Side-chain changes in a minibinder against a Strombidinopsis PDZ domain-containing protein

An arginine in a surface loop stands out at this site on the PDZ domain-containing protein of Strombidinopsis acuminata: the starting 74-residue minibinder meets it with both a helix and a long loop. All structures and binding effects described here are predicted by computation, and none is measured in a laboratory.

Target: MGAACCAGEDGGGGAQLSELKAAPPEKIDYGQEAEQTSEYTMVIDFRLPDGSCQKSSFTRRPLGLDIDKKMPMTTMRVRDGSAGQAAGVEVGWVIEAIQGQSIEGMDFKDAYEVLKKASADLAEQSP

Starting binder: NPYFDYLAFYAVNMLGMSDEVAEEIVERYERRYGSVERVYDRLLEKRNRVPLGPVKRIDSPEEAERLIDRILAQ

Co-folded model of the target and the binder:
């Protein structure tokens, strides 16, 4: 009963972030079916300290998120210039799902593995 | 992919190392200490000593070692 964060219905529904791929791009955007944009996006569902939920999208490394080594996976620091800072992540935010996969009920090792695997496809930071 | 190595992931994502440097660092610290997970645990104990300023890409294993050693020594 605990995994109530944003995950319920769209569990990271990705492509439906706004159902209507709308306005400026063509309504039916075939030219980019390969993989959304030209790059990979990792979506993390966070639980904020006030109890609200936030879906955050990341396209590059470094994430700059220092995650506590225990469940729940809590953000302990956010580095300047990182994708985490750019996404507005703050200390105290708790990871509840990664790429739509809930980590509730996982032990830390398994949950962190999900994070590591999802992060491996993020684009490297430019020199 | 060294997905199972906490130190490698931390090196890339918190310290700004390239994948190649992170792999080299894992090998070097494994040889020095016998356990890279323990190195990772100590880095977490020292998390407040990691620079807060803009993360800068590190492409040199020697620079990477100096940074990690500096953090661990504080």
């Amino acid at each position: 009963m605990g995994a109530a964060c944003c995950a319920g219905e769209d569990g990271g529904g990705g492509a439906q972030l706004s159902e209507l791929k709308a306005a400026p791009p063509e309504k039916i955007d075939y030219g980019q079916e390969a993989e959304q944009t030209s790059e990979y996006t990792m979506v993390i569902d966070f639980r904020l300290p006030d109890g609200s939920c936030q879906k955050s999208s990341f396209t590059r490394r470094p994430l700059g998120l220092d995650i506590d080594k225990k469940m729940p996976m809590t953000t302990m620091r956010v580095r300047d210039g990182s994708a985490g800072q750019a996404a507005g992540v703050e200390v105290g935010w708790v990871i509840e799902a990664i790429q739509g996969q809930s980590i509730e009920g996982m032990d830390f090792k398994d949950a962190y593995e999900v994070l590591k695997k999802a992060s491996a496809d993020l684009a490297e930071q430019s020199p | 992919n060294p997905y199972f190595d906490y130190l490698a992931f931390y090196a890339v994502n918190m310290l700004g190392m390239s994948d190649e440097v992170a792999e080299e660092i894992v090998e070097r610290y494994e040889r020095r200490y016998g356990s890279v997970e323990r190195v990772y645990d100590r880095l977490l104990e020292k998390r407040n000593r990691v620079p807060l300023g803009p993360v800068k890409r590190i492409d040199s294993p020697e620079e990477a070692e100096r940074l990690i050693d500096r953090i661990l020594a504080q």

That arginine is Arg79. Beside it lie a target strand carrying Asp66, another carrying Arg77, and a helix bearing Phe108, Tyr112 and Leu115. Residues named below with numbers under 60 are the binder's, and the rest are the target's. Each step is built on and compared with the incumbent, the best design so far.

The first step is Y6F+L52Y. Tyr6, in helix 1, rests against Phe108 and Tyr112, while loop residue Leu52 lies on Arg77 and pairs backbones with Asp80. It would seem that the changes leave predicted affinity about where it was, and the incumbent stays. Phe6 keeps both aromatic partners and adds Lys109, suggesting that the hydroxyl is dispensable. Tyr52 reaches Arg77 and Arg79 but loses the backbone pairing.

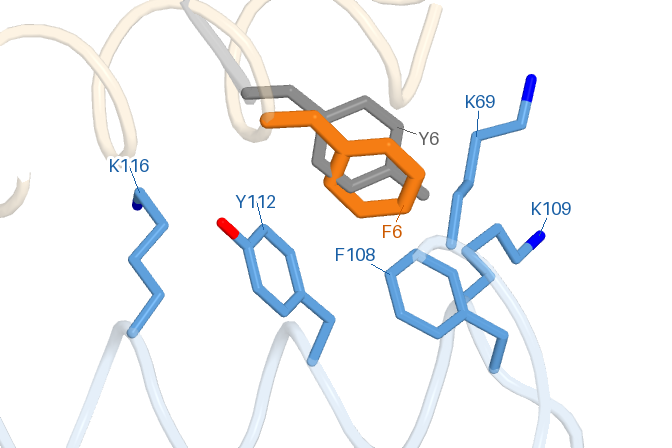
Y6F near target Phe108, Lys109 and Tyr112, with the old side chain gray, the new one orange and target residues blue. These views use one predicted model apiece and draw its polar contacts as dashes; the text counts only contacts that most of the models share.

Next is R47F+V50T+V55S. Arg47, in helix 3, forms salt bridges with Asp66 and Asp68 and contacts Met76 and Arg77. In the loop, Val50's backbone bonds to Arg77, and Val55 sits against Pro62 and Arg79 while pairing backbones with Asp80. With these changes, predicted binding goes down. Phe47 retains only Arg77, Thr50 has no lasting contact, and Ser55 retains only Arg79. Leaving the acidic pair without a positive partner and loosening the loop may both contribute.

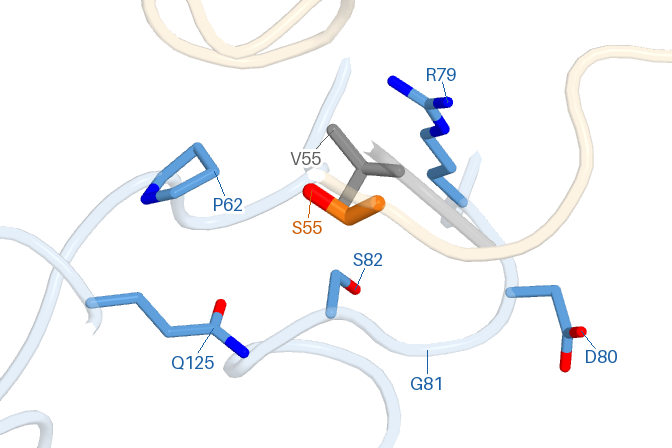
V55S near target Pro62, Arg79 and Asp80.

R47F+V55N again replaces the arginine facing Asp66 and Asp68 and the valine against Pro62. Computed affinity decreases relative to the incumbent. The variant has no reliable placement on the target, so its contacts are unknown. Like the previous step, it removes the salt bridges and makes position 55 polar, and the two effects cannot be separated.

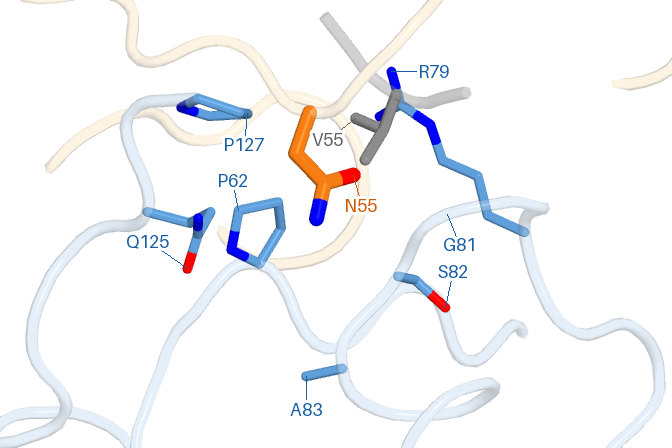
V55N near target Pro62, Arg79, Gly81 and Ser82.

F4L+N13Y+L44F alters Phe4, whose backbone bonds to Lys116, and Leu44, which leans on Lys69 from helix 3. It also replaces Asn13 of helix 1, which hydrogen-bonds to the backbones of Leu63 and Gly64. For this binder, the combination is predicted to hinder binding greatly. No dependable complex emerges. A tyrosine may be too large for the place where asparagine meets the target backbone.

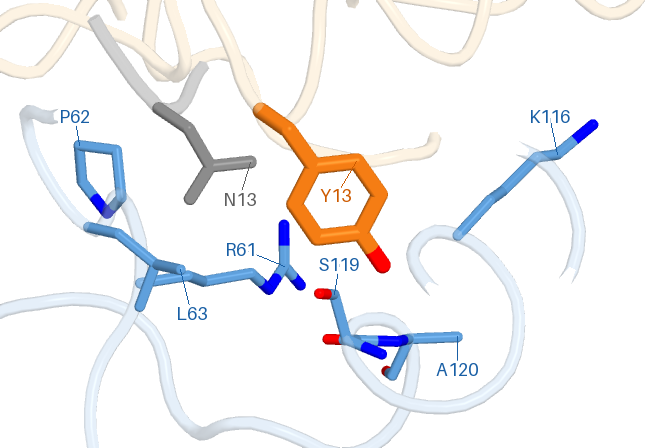
N13Y near target Arg61, Pro62 and Leu63.

D5N+N13R neutralizes Asp5, which only grazes Lys116, and puts a long, charged side chain in place of the Leu63-bonding Asn13. It would seem that this leaves predicted affinity far lower. The binding geometry is again uncertain. Both Asn13 replacements fit a need for a compact hydrogen-bonding residue, although neither is tested alone.

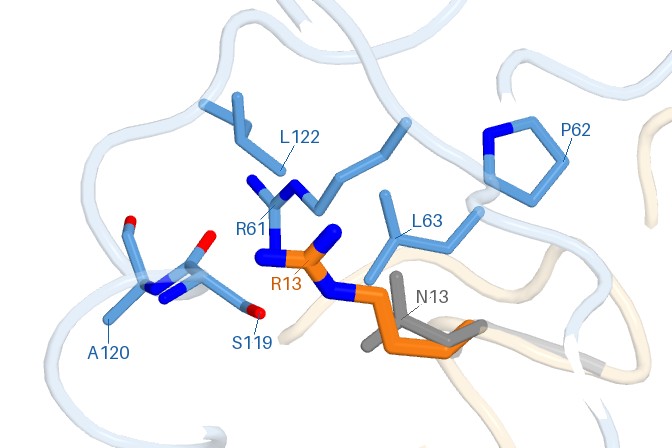
N13R laid onto the earlier design's pose, near target Arg61, Pro62 and Leu63.

L44R+R47F+V50I changes Leu44 beside Lys69, Arg47 opposite Asp66 and Asp68, and Val50 beside Arg77. If these changes are made, predicted binding goes up, and the variant becomes the incumbent. Arg44 now forms a salt bridge with Asp66, Phe47 lies against Arg77 and Arg79, and Ile50 brushes Arg77. Tyr10 gains Asp66 and Val55 gains Gly81 and Ser82, while Leu52 loses its contacts. Arg44 plausibly takes over the acidic site, freeing position 47 for a ring that suits the flat, charged ends of arginines. The earlier R47F variants have no such replacement charge, but they also alter Val55.

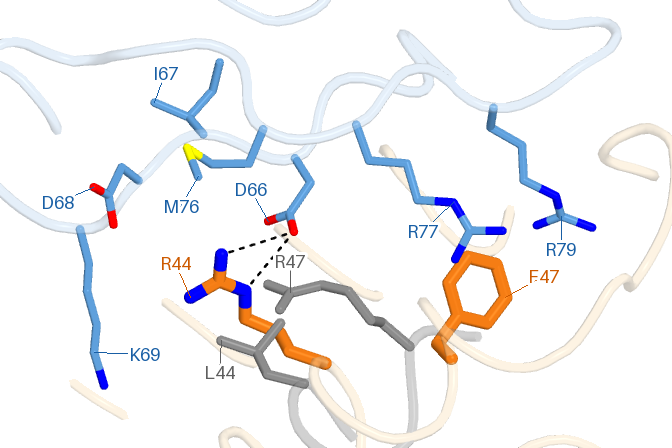
R47F+L44R with the old binder laid onto the new pose, near target Asp66, Asp68, Arg77 and Arg79.

P2E+M17I changes Pro2, at the start of helix 1, and Met17, in the following loop; neither touches the target consistently. Modelled affinity decreases sharply relative to the incumbent. The variant cannot be placed with confidence, and the contacts offer no explanation. An effect on the binder's own fold is possible.

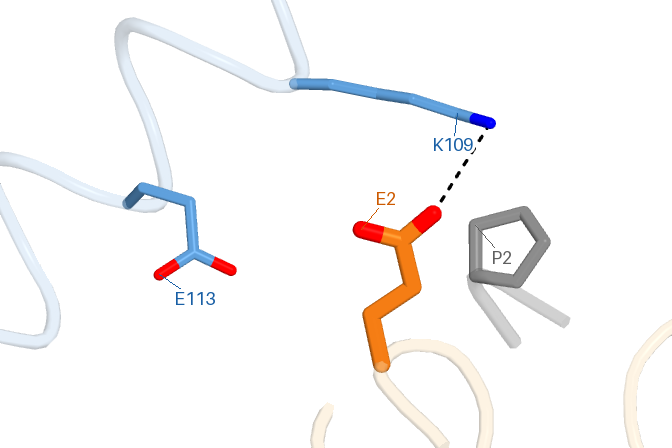
P2E near target Lys109 and Glu113.

Y10W+R57F enlarges Tyr10, which meets Asp66 from helix 1, and replaces loop residue Arg57, which forms a salt bridge with Glu124 and contacts Pro127. The pair is expected to hinder binding severely. No trustworthy arrangement results. Tryptophan may crowd the strand, or phenylalanine may be a poor match for the target's polar tail.

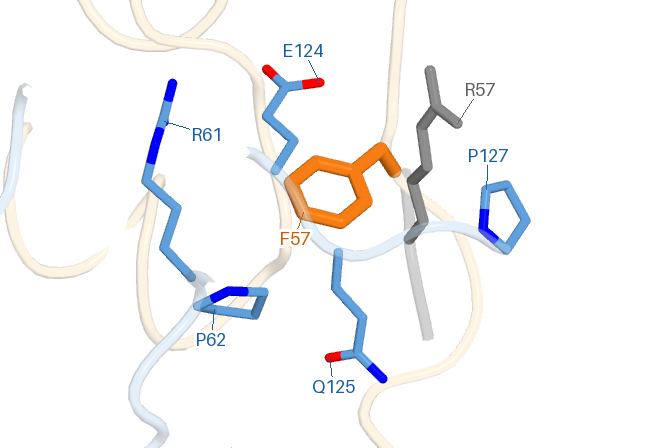
R57F near target Glu124, Gln125 and Pro127.

G53N+V55Y+R57Y falls entirely in the long loop. Gly53's backbone bonds to Arg79, Val55 nestles among Pro62, Arg79, Gly81 and Ser82, and Arg57 reaches Glu124 and Pro127. Predicted affinity appears to end up much lower. The complex is poorly defined. Losing glycine's flexibility while adding two large rings could keep the loop from lying close to the target.

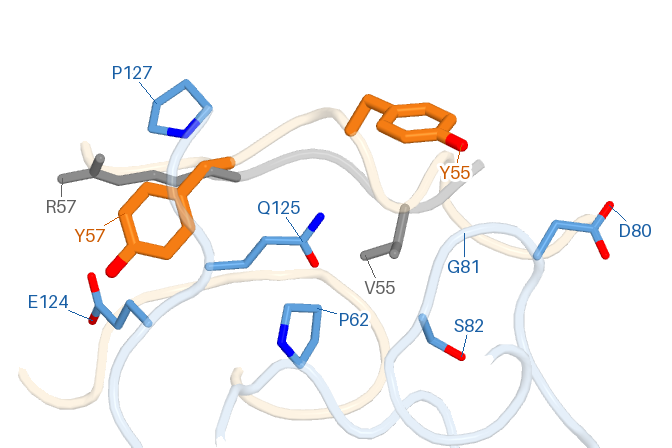
V55Y+R57Y laid onto the earlier design's pose, near target Pro62, Asp80, Glu124 and Pro127.

F9L+V55R shrinks Phe9, which sits against Tyr112, Leu115, Lys116 and Ser119 of the target helix, and puts a charge in Val55's niche by Pro62. With both changes, computed binding drops steeply. The variant finds no convincing position. Leucine may underfill the helical patch, and arginine may be repelled by Arg79.

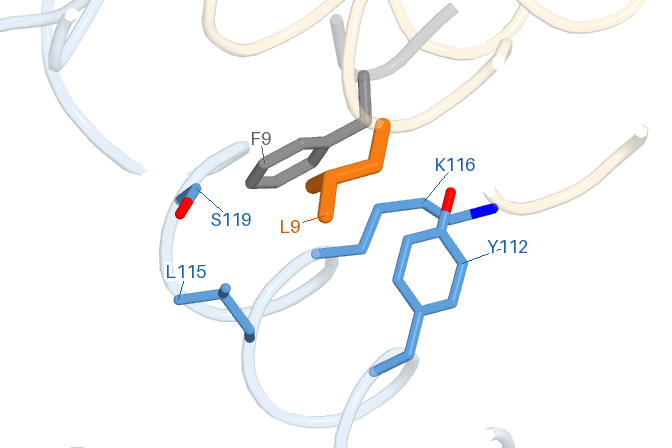
F9L near target Tyr112, Leu115, Lys116 and Ser119.

R44F+F47L replaces Arg44, the salt-bridge partner of Asp66, and Phe47, the ring against Arg77 and Arg79. Predicted affinity falls far below the incumbent's. Phe44 touches Asp66 and Asp68 but cannot balance their charge, and Leu47 keeps only a backbone bond to Arg77. This supports the inference that the acids favor a positive partner and the arginines a ring.

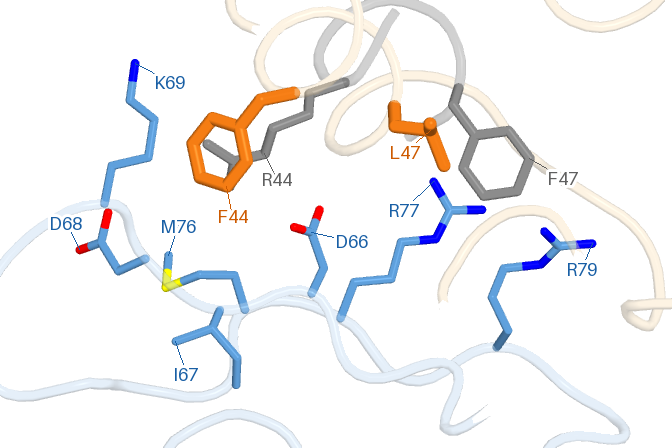
R44F+F47L near target Asp66, Asp68, Arg77 and Arg79.

Y3Q+N48L+R49Q removes Tyr3 of helix 1, which hydrogen-bonds to Lys69. At the end of helix 3, Asn48 grazes Asp66 and Arg77, and Arg49 grazes Arg77. For this binder, the set hinders predicted binding. Gln3 makes no persistent contact, and Gln49 remains marginal. Leu48 settles against Arg77, but Phe47 no longer lies on that residue and Tyr10 leaves Asp66. These losses, with that of the Lys69 bond, probably outweigh the gain.

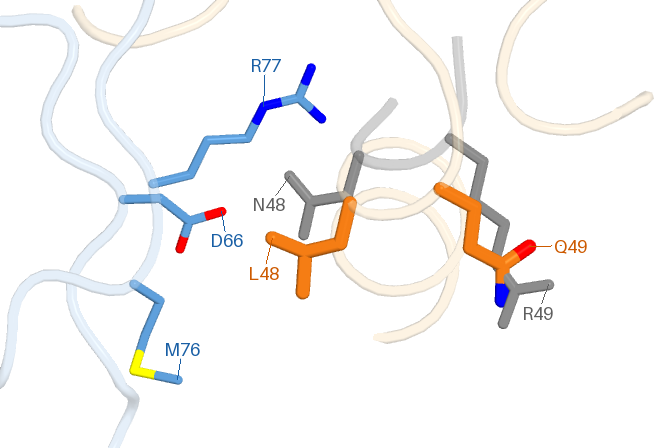
N48L+R49Q near target Asp66, Met76 and Arg77.

Y6L+S18T+V55I alters Tyr6 against Phe108 and Tyr112, loop residue Ser18 at the edge of Glu124, and Val55 in its niche by Pro62. It would seem that predicted affinity stays roughly unchanged, and the incumbent is retained. Leu6 and Ile55 keep their predecessors' partners and Thr18 remains peripheral, though Tyr10 and Val12 lose their contacts. Position 6 apparently needs only a hydrophobic side chain, and position 55 tolerates a slightly larger branched one.

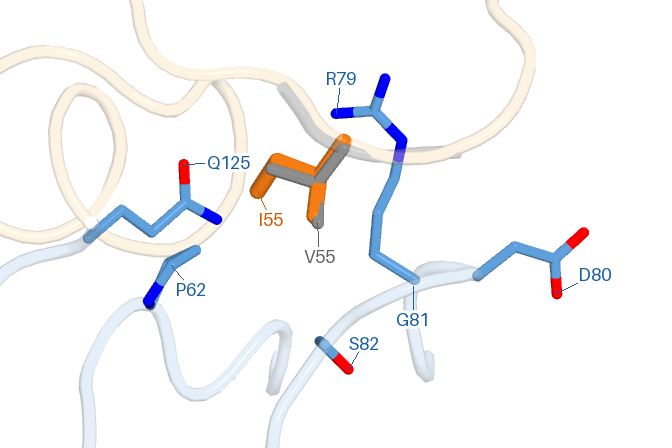
V55I near target Pro62, Arg79, Gly81 and Ser82.

F4D+P51D introduces acids at Phe4 in helix 1 and Pro51 in the long loop, neither of which has a stable target contact in the incumbent. If both are made, modelled binding goes up, and the variant becomes the incumbent. Asp4 remains without a steady partner, Asp51 just reaches Arg77, and Arg57 loses its salt bridge with Glu124. The contacts do not account for the gain, though added negative charge may suit the target's nearby lysines and arginines.

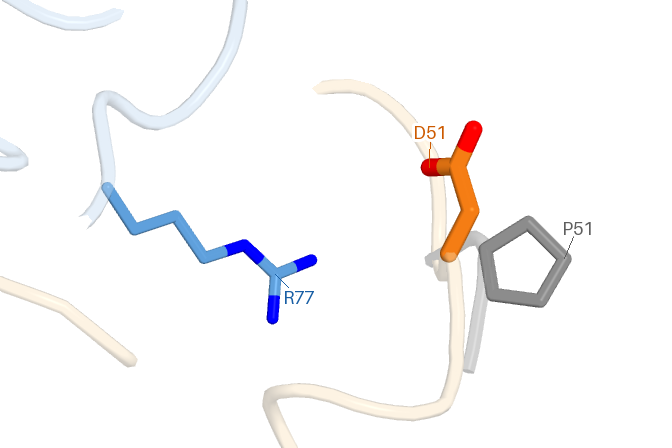
P51D near target Arg77.

D5E+F9S lengthens Asp5, which now forms a salt bridge with Lys116 close to the like-charged Glu113, and removes the Phe9 ring from Tyr112 and Leu115. Expected affinity decreases greatly relative to the incumbent. No reliable complex is obtained. As with F9L, a smaller side chain may leave the helical patch unfilled, though Glu5 could share the cost.

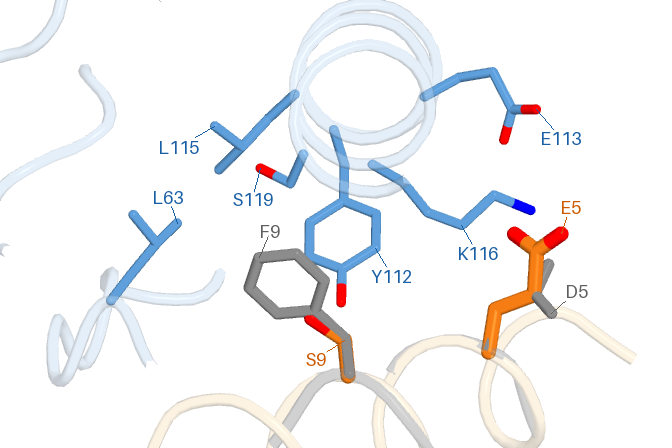
F9S+D5E laid onto the earlier design's pose, near target Tyr112, Glu113, Leu115 and Lys116.

L15F+D19E enlarges Leu15 of helix 1, which skims Arg79, and Asp19 of helix 2, which forms a salt bridge with Arg61 near Glu124. The pair is predicted to hinder binding strongly. Neither new residue holds a target contact, Tyr6 leaves Tyr112, and Asp5 no longer rests against Lys116. Losses so far along helix 1 suggest that the binder has shifted on the target.

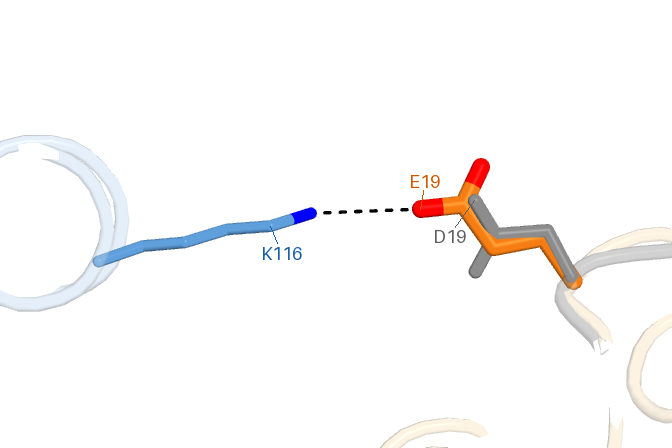
D19E with the old binder laid onto the new pose, and target Lys116 drawn.

The best design overall carries L44R+R47F+V50I and F4D+P51D. It is predicted to bind far better than the start, and its interface is modelled with confidence.

Final binder: NPYDDYLAFYAVNMLGMSDEVAEEIVERYERRYGSVERVYDRLREKFNRIDLGPVKRIDSPEEAERLIDRILAQ

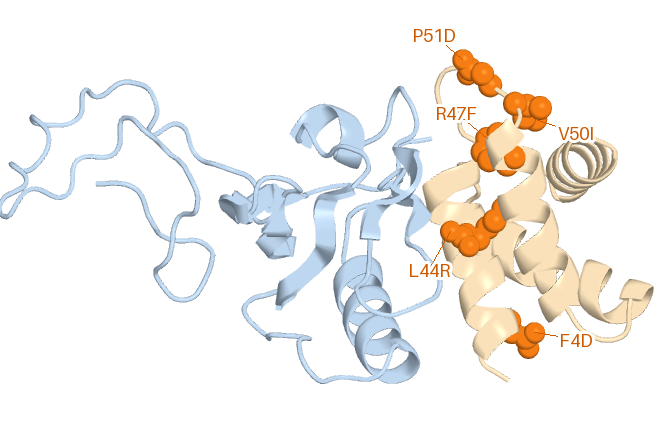
The final complex, with the target pale blue, the binder pale orange and side chains that differ from the start as orange spheres.

The predictions favor a binder whose first helix offers a hydrophobic residue at position 6 for Phe108 and Tyr112, phenylalanine at 9 for the patch around Leu115, and asparagine at 13 for the Leu63 backbone. Met14, never varied, spans the stretch from Gly64 to Asp66 and reaches Arg77 and Arg79. In helix 3, they favor arginine at 44 for Asp66 and Asp68, together with phenylalanine at 47 for Arg77 and Arg79. The long loop does best with Gly53 retained and valine or isoleucine at 55, and the best design has aspartates at 4 and 51 and keeps Asp19 opposite Arg61 and Tyr3 at Lys69.

The predictions disfavor leaving the acidic pair without a positive partner, shrinking position 9, enlarging 13, making 55 polar or bulky, and placing a ring at 57. Because every step combines changes, each of these preferences is an inference.